Designing a minibinder against a DUF3227 domain-containing protein

How does a small protein grip a set of helices whose exposed side chains are largely oily, with polar and charged groups scattered among them? It has to cover the nonpolar surface without stranding those groups away from water. That is the problem posed by this site on a DUF3227 domain-containing protein from a Candidatus Bathyarchaeota archaeon.

Target sequence, possibly one domain of the protein: MVSIFVPNSTHSINDSTDILLEVFRWAFRRIVCSSLGESAGEAVIFFIKETLRRDPIEVLWENPRAVYDEMVRLFGEGTKILISILILNINREYGLSMDPEYFLELMCNGGQSAINEIRSFIESVAKARGGR

Starting binder, 67 residues: DLEEIFERLASMSESKMSSMSPKDRRQLRRRMRNFNRAEAAAHGSAADMAEVLRELKALFEFLAKFI

Backbone model:
């Protein structure tokens, strides 16, 4: 639905991010389920969403440390294993080269520079998915 | 296959995966079997999802000792 109200011009910036995140959300779900199996992938996504009380991809964009912290509540020391598997499989599927250990450091950092690097990775995945 | 992925992950990190004894490898396979059974039996209910998550957590926490 297109609004003719002036506020919609500011929504163009947010709409572009919403589209980007929708593409990444689809790619992420495919990667999680292909990595772990359909039932396990669905369980992981379900419980992360339940603990965050929000869409995990939106939170990843805004505050990656919060996603990391909730994953630690679910998986404890296994969180690093899960994230590393997902990064490796994202790299393989989309022709990227993010170092899993470095990505973990970015998620834990909490600073705006680390957030920006994670956002750049999300953009890379979304662009690569679109070109495939 | 999760086992192949785990071995690739270990080879790419400065991990202790090379220290996994034959006994540890048998335990890994046992945890993988437990996870695979829970995953295959799941039908999408919250109880099924919780069981799958529990087995996945146990598997990954075991692996975290070596990676």
């Amino acid at each position: 639905m297109v609004s003719i109200f002036v506020p919609n011009s500011t929504h163009s910036i947010n709409d572009s991010t919403d589209i980007l995140l929708e593409v990444f959300r689809w790619a992420f779900r495919r990667i999680v389920c292909s990595s772990l199996g359909e039932s396990a992938g669905e369980a992981v996504i379900f419980f992360i969403k339940e603990t965050l009380r929000r869409d995990p991809i939106e939170v990843l964009w805004e505050n990656p440390r919060a996603v990391y912290d909730e994953m630690v509540r679910l998986f404890g020391e296994g969180t690093k294993i899960l994230i590393s598997i997902l990064i490796l499989n994202i790299n393989r599927e989309y022709g990227l080269s993010m170092d899993p250990e470095y990505f973990l450091e970015l998620m834990c950092n909490g600073g705006q520079s680390a957030i920006n690097e994670i956002r750049s990775f999300i953009e890379s995945v979304a662009k690569a998915r679109g070109g495939r | 296959d999760l086992e192949e992925i785990f071995e690739r992950l270990a080879s790419m990190s400065e991990s202790k995966m090379s220290s996994m004894s034959p006994k540890d490898r048998r335990q890994l396979r046992r945890r993988m079997r437990n996870f695979n059974r829970a995953e295959a039996a799941a039908h999408g209910s919250a109880a099924d999802m919780a069981e799958v998550l529990r087995e996945l957590k146990a598997l990954f926490e075991f692996l975290a000792k070596f990676i």

All structures and binding changes here are computed predictions, not experimental observations.

The binder starts with three helices at the interface. Helix 1 lies against target I81, I85 and L88, helix 3 meets the stretch around target A40, and helix 4 crosses target F47, F75 and I81. Each variant is made from, and compared with, the current lead, initially the starting design. Residues belong to the binder unless marked as the target's.

What does A64V do in helix 4?

Result: A large predicted loss. A64 rests against target E77, and valine also reaches target I81. The branched side chain may fit poorly here, and valine is less suited to a helix than alanine.

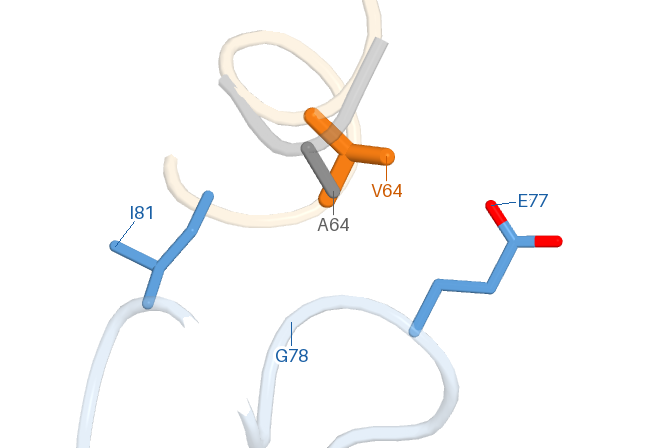
A64V beside target E77, G78 and I81, with the old side chain gray, the new one orange and target residues blue. In every panel, a dashed line is a polar contact in that particular model; the text counts only contacts that most of the models share.

How do F6V in helix 1 and F60N in helix 4 fare?

Result: The pair comes out far behind in the prediction, with no reliable placement on the target. F6 has no steady contact, whereas F60 lies against target G78, I81, L82 and I85. Giving that oily patch a small polar partner is the likelier cause, though neither mutation is tested alone.

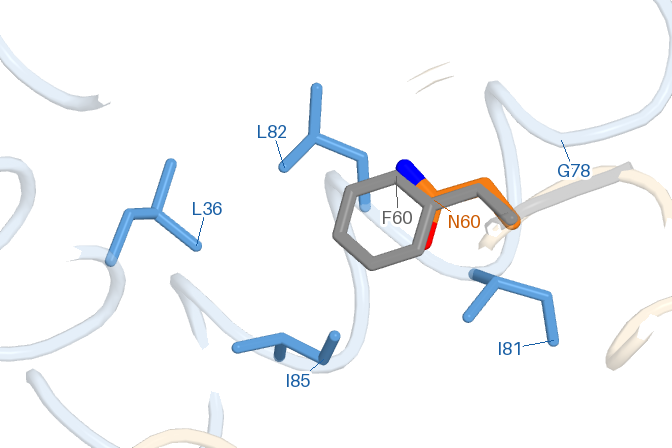
F60N with target L36, G78, I81, L82 and I85.

What about M12I in helix 1, L28F in helix 3 and H43G in a loop?

Result: A predicted loss. Position 12 touches target L88 before and after, and the other two hold no steady contact, so the contacts leave this unexplained.

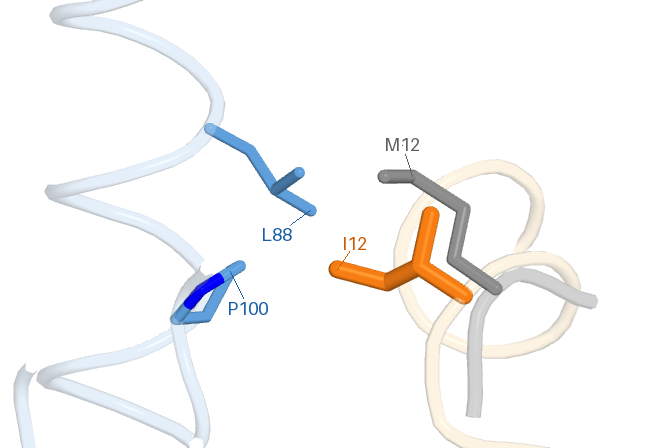
M12I near target L88 and P100.

What follows from F60Q and A64W, both in helix 4?

Result: The predicted loss is large, and the binding arrangement becomes uncertain. Glutamine replaces the ring on the oily patch, while tryptophan adds bulk where alanine met target E77. Either could be responsible.

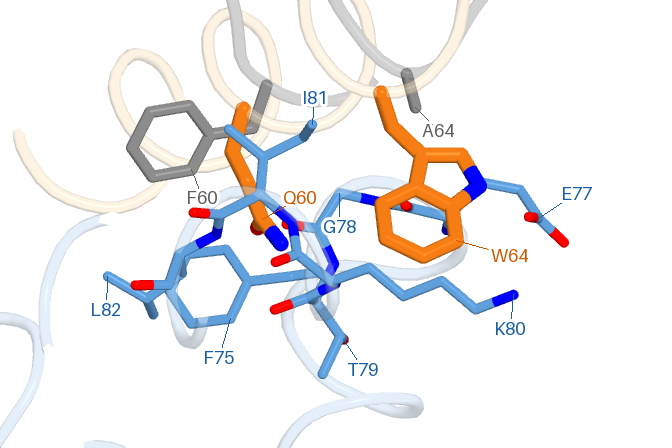
F60Q and A64W laid onto the earlier pose, near target F75, E77, I81 and L82.

How does helix 4 respond to L53F with F60T?

Result: This variant falls far behind in the prediction. Position 53 trades target V44 for L74, and threonine at 60 no longer reaches target L82 or I85. E39 also loses its hydrogen bond to the backbone of target A40. Reduced coverage of the oily patch probably contributes.

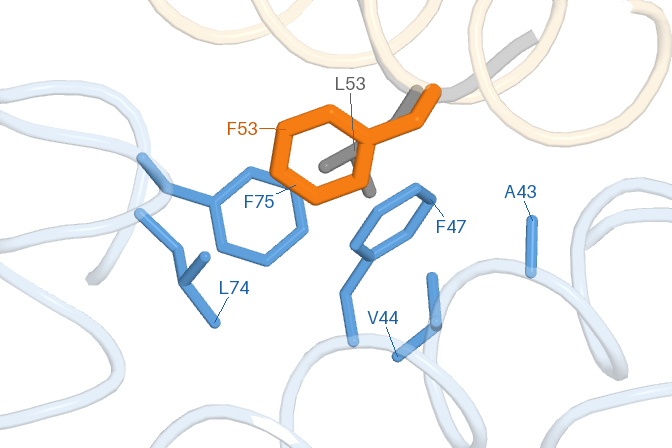
L53F among target V44, F47, L74 and F75.

What happens with A42E in a loop and K57P in helix 4?

Result: A large predicted loss, with no dependable bound structure. A42 only grazes target S39, while K57 rests on target L74 and F75. Proline lacks the backbone hydrogen that a helix needs and may disrupt this one.

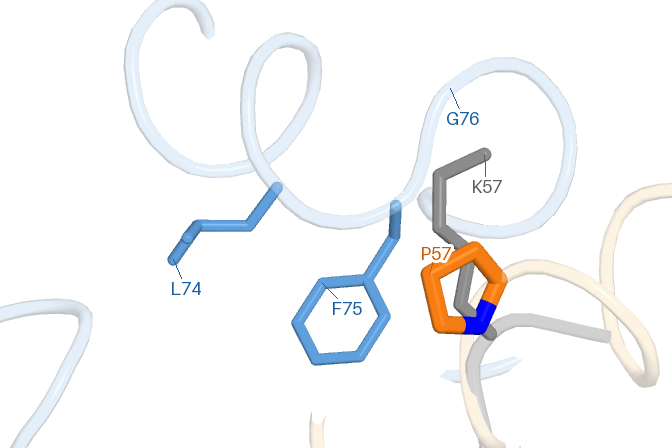
K57P laid onto the earlier pose, beside target L74, F75 and G76.

Where do F35L and E39D in helix 3, plus L53E, leave the design?

Result: Far behind in the prediction, and without a clear docking position. In the current lead, F35 covers target A40, E39 hydrogen-bonds to the backbone of target E38, S39 and A40, and L53 meets target V44, F47 and F75. Shortening the first two or burying a charge at the third could each hurt.

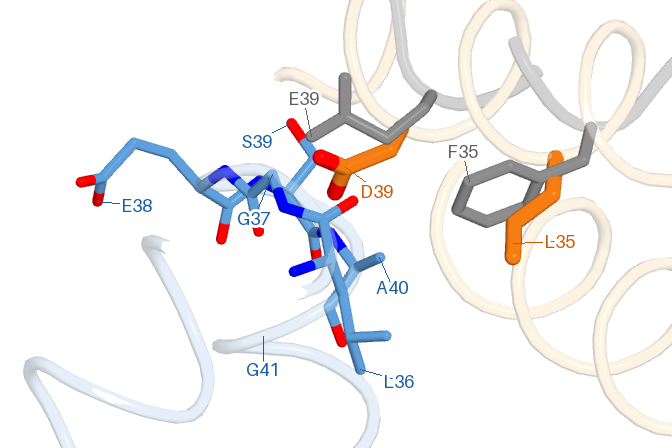
E39D and F35L laid onto the earlier pose, along target L36 to G41.

What does A46R do in helix 4?

Result: A predicted gain, and this variant becomes the current lead. Alanine hardly reaches target F47, but arginine lies along target F46 and F47 and forms a salt bridge with target E50. Its long stem and positive tip appear to suit aromatic rings next to an acid. Elsewhere, A64 picks up target I81.

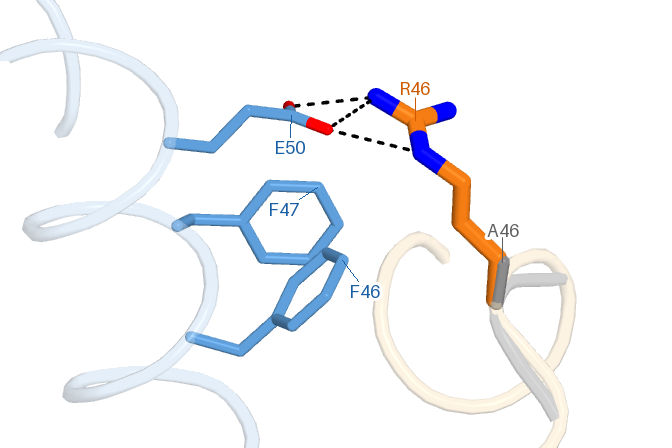
A46R with target F46, F47 and E50.

What if E39K reverses a charge in helix 3?

Result: The prediction is about level, so the current lead stays. Lysine gives up glutamate's hydrogen bonds to target E38, S39 and A40, but still touches target A40 and bonds to the backbone of target L36. The new bond may compensate.

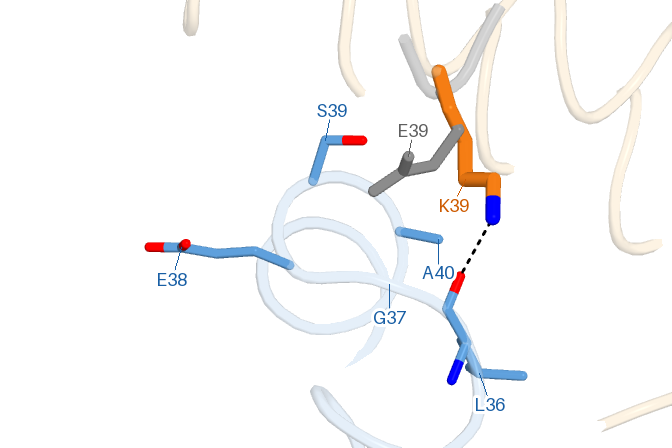
E39K along target L36 to A40.

How do D1N at the chain's start, I5A in helix 1 and M17I in helix 2 fare?

Result: They come out ahead in the prediction and are carried forward. N1 now brushes target S34 and S35, position 5 keeps target I85 but releases target S35, and position 17 has no steady contact. Nearby, F6 gains target I85 as L9 loses it. Helix 1 may settle differently, but no single mutation can take the credit.

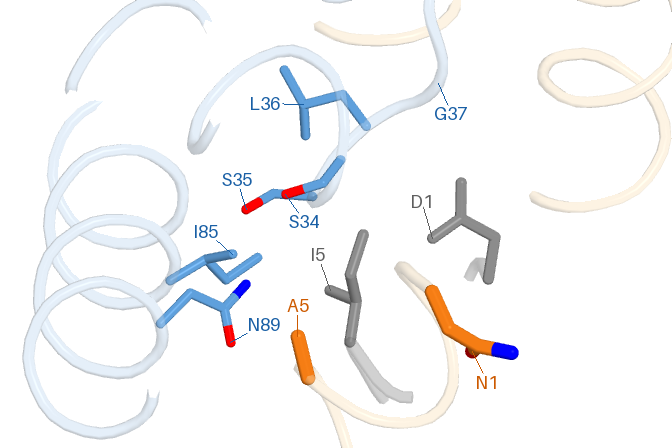
I5A and D1N near target S34, S35, I85 and N89.

What comes of L2Q and R8A in helix 1, with L63M in helix 4?

Result: A predicted loss. Q2 adds a hydrogen bond to the backbone of target L36, and position 63 stays on target I81. Alanine, however, loses R8's hydrogen bonds to target N89 and the backbone of target L88. These may outweigh any relief from removing a positive charge near target R92.

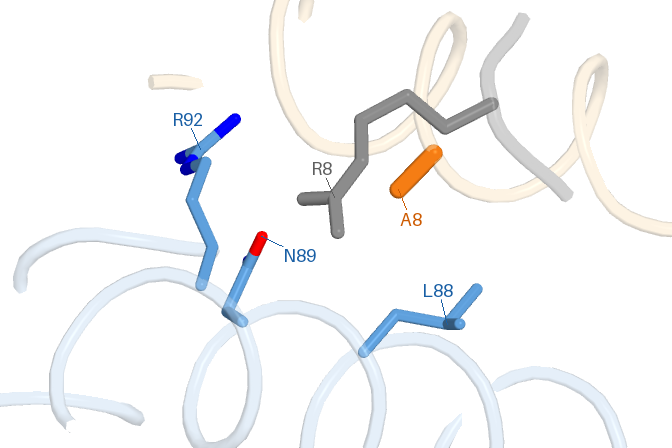
R8A beside target L88, N89 and R92.

What about L2I, together with M49A and E61V in helix 4?

Result: Little predicted change, and none is kept. I2 makes a backbone hydrogen bond with target S35, position 49 loses target F46 but retains target A43 and F47, and position 61 remains peripheral. Small effects may cancel.

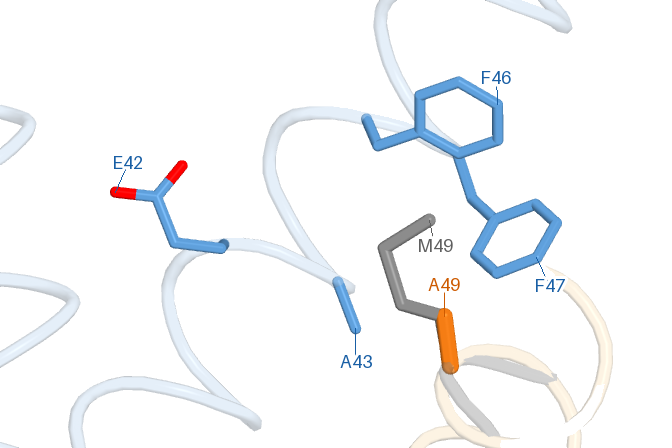
M49A with target E42, A43, F46 and F47.

What does F35E do in helix 3?

Result: It comes out far behind in the prediction. Phenylalanine sits against target A40, which glutamate only skims, and neighboring E39 loses its own packing there. This single mutation suggests that the nonpolar ring helps seat helix 3.

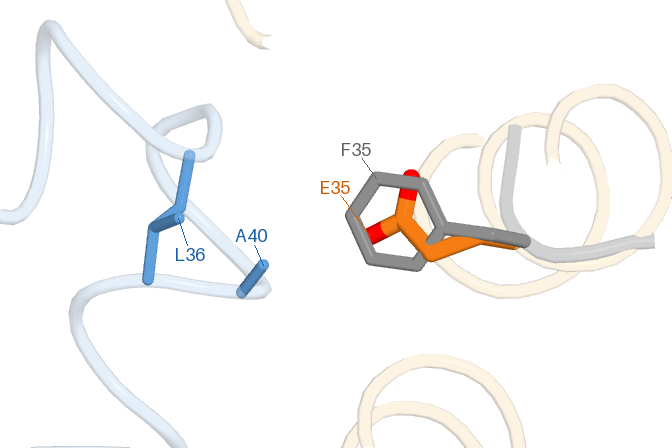
F35E near target L36 and A40.

How do M12E in helix 1 and S13N in the following loop fare?

Result: A predicted gain, and both join the current lead. Position 12 still touches target L88, and position 13 has no steady partner. Elsewhere L2, L9 and F60 gain target L36, I85 and F75 respectively, while losses include E4's salt bridge to target R92. The mutated residues' own contacts do not explain the gain.

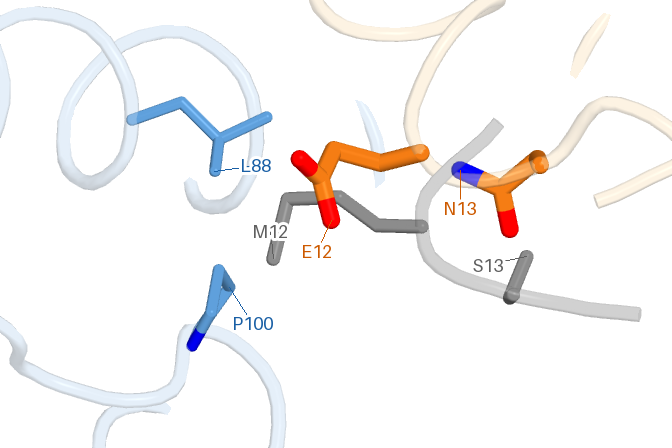
M12E and S13N near target L88 and P100.

What happens when F35R accompanies F60Y?

Result: The predicted loss is large. Arginine exchanges packing against target A40 for a hydrogen bond to the backbone of target L36. Tyrosine keeps F60's partners and adds target L36, while N1, L2 and R8 each lose a hydrogen bond. The missing ring at 35, a hydroxyl in the oily patch, or both may be to blame.

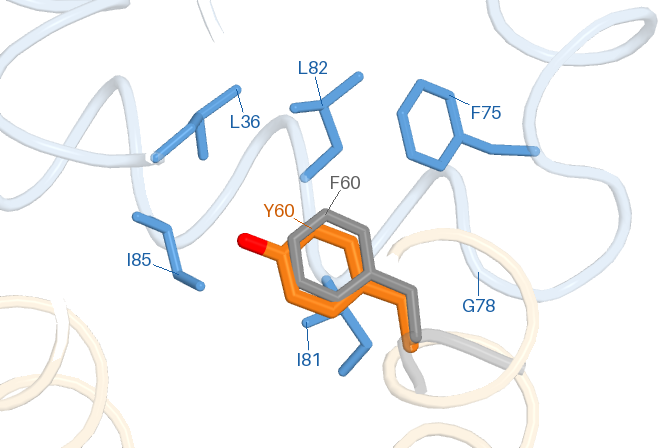
F60Y among target L36, F75, I81, L82 and I85.

And L2Y with F60W?

Result: The pair comes out behind in the prediction. Both keep their partners, with Y2 adding target I85 and W60 adding target L36. Yet R46 and A50 lose target F47, and L56 loses target F75, suggesting that the added bulk shifts helix 4.

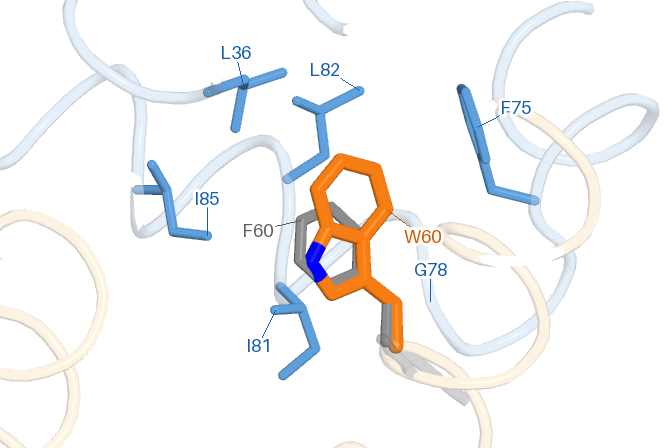
F60W among target L36, F75, I81, L82 and I85.

What is the effect of V52Y in helix 4?

Result: A large predicted loss. Valine touches target A40, and tyrosine extends to target S39 too. E39 meanwhile loses contact with target G37 and its hydrogen bond to target E38, so the ring may be crowding this corner.

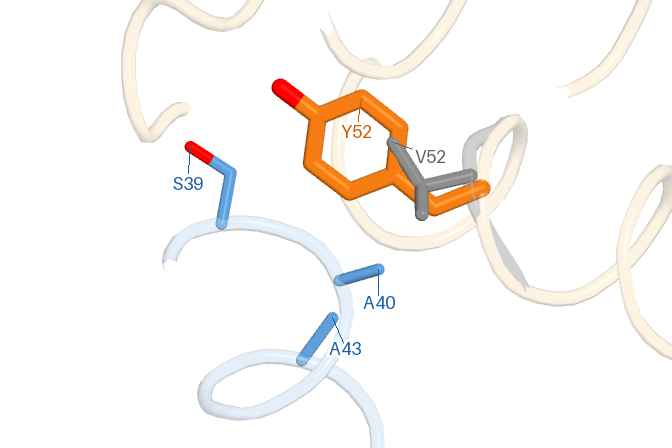
V52Y beside target S39, A40 and A43.

How do L53Y and E61L fare in helix 4?

Result: They come out roughly even in the prediction, leaving the current lead in place. Tyrosine loses target V44, keeps target F47 and F75, and hydrogen-bonds to the backbone of target L74, while L61 meets target E77. R46 and A50 lose target F47, which may offset the additions.

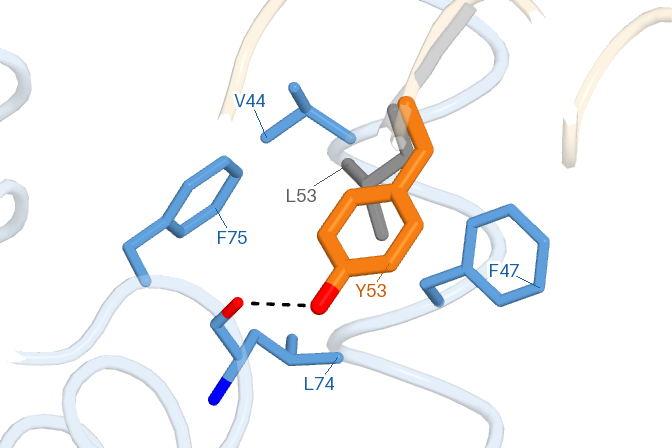
L53Y with target V44, F47, L74 and F75.

The best design overall carries D1N, I5A, M12E, S13N, M17I and A46R. It comes out far ahead of the start in the prediction, with a confidently modelled interface.

Final sequence: NLEEAFERLASENESKISSMSPKDRRQLRRRMRNFNRAEAAAHGSRADMAEVLRELKALFEFLAKFI

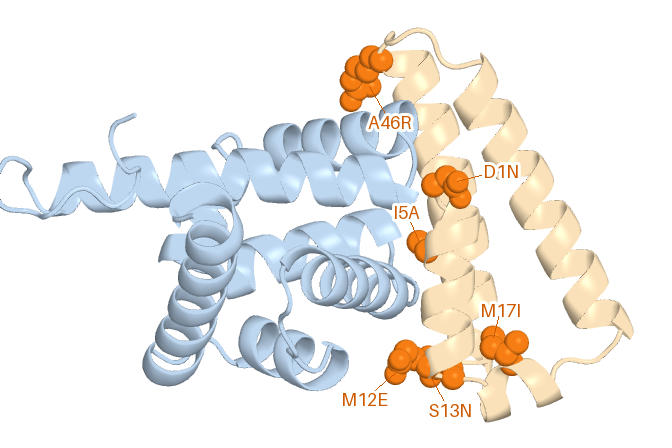
The final complex, with the target pale blue, the binder pale orange and side chains that differ from the start as orange spheres.

What does this target want from a binder? The predictions favor a largely nonpolar face on helix 4: phenylalanine at 60 against target F75, G78, I81, L82 and I85, supported by L53 and L56, with compact V52 and A64. They also favor arginine at 46 to reach target E50, and phenylalanine at 35 over target A40. In helix 1, L2 and L9 supply oily contacts and R8 a hydrogen bond to target N89. Position 39 accepts glutamate or lysine, each bonding to the target backbone, and 53 appears to tolerate tyrosine.

The predictions argue against tyrosine at 52, valine at 64 and glutamate at 35. Combined mutations also caution against proline in helix 4, a charge at 53 and replacing F60, even with another aromatic residue. A side chain that reaches more of the target does not necessarily bring a predicted gain.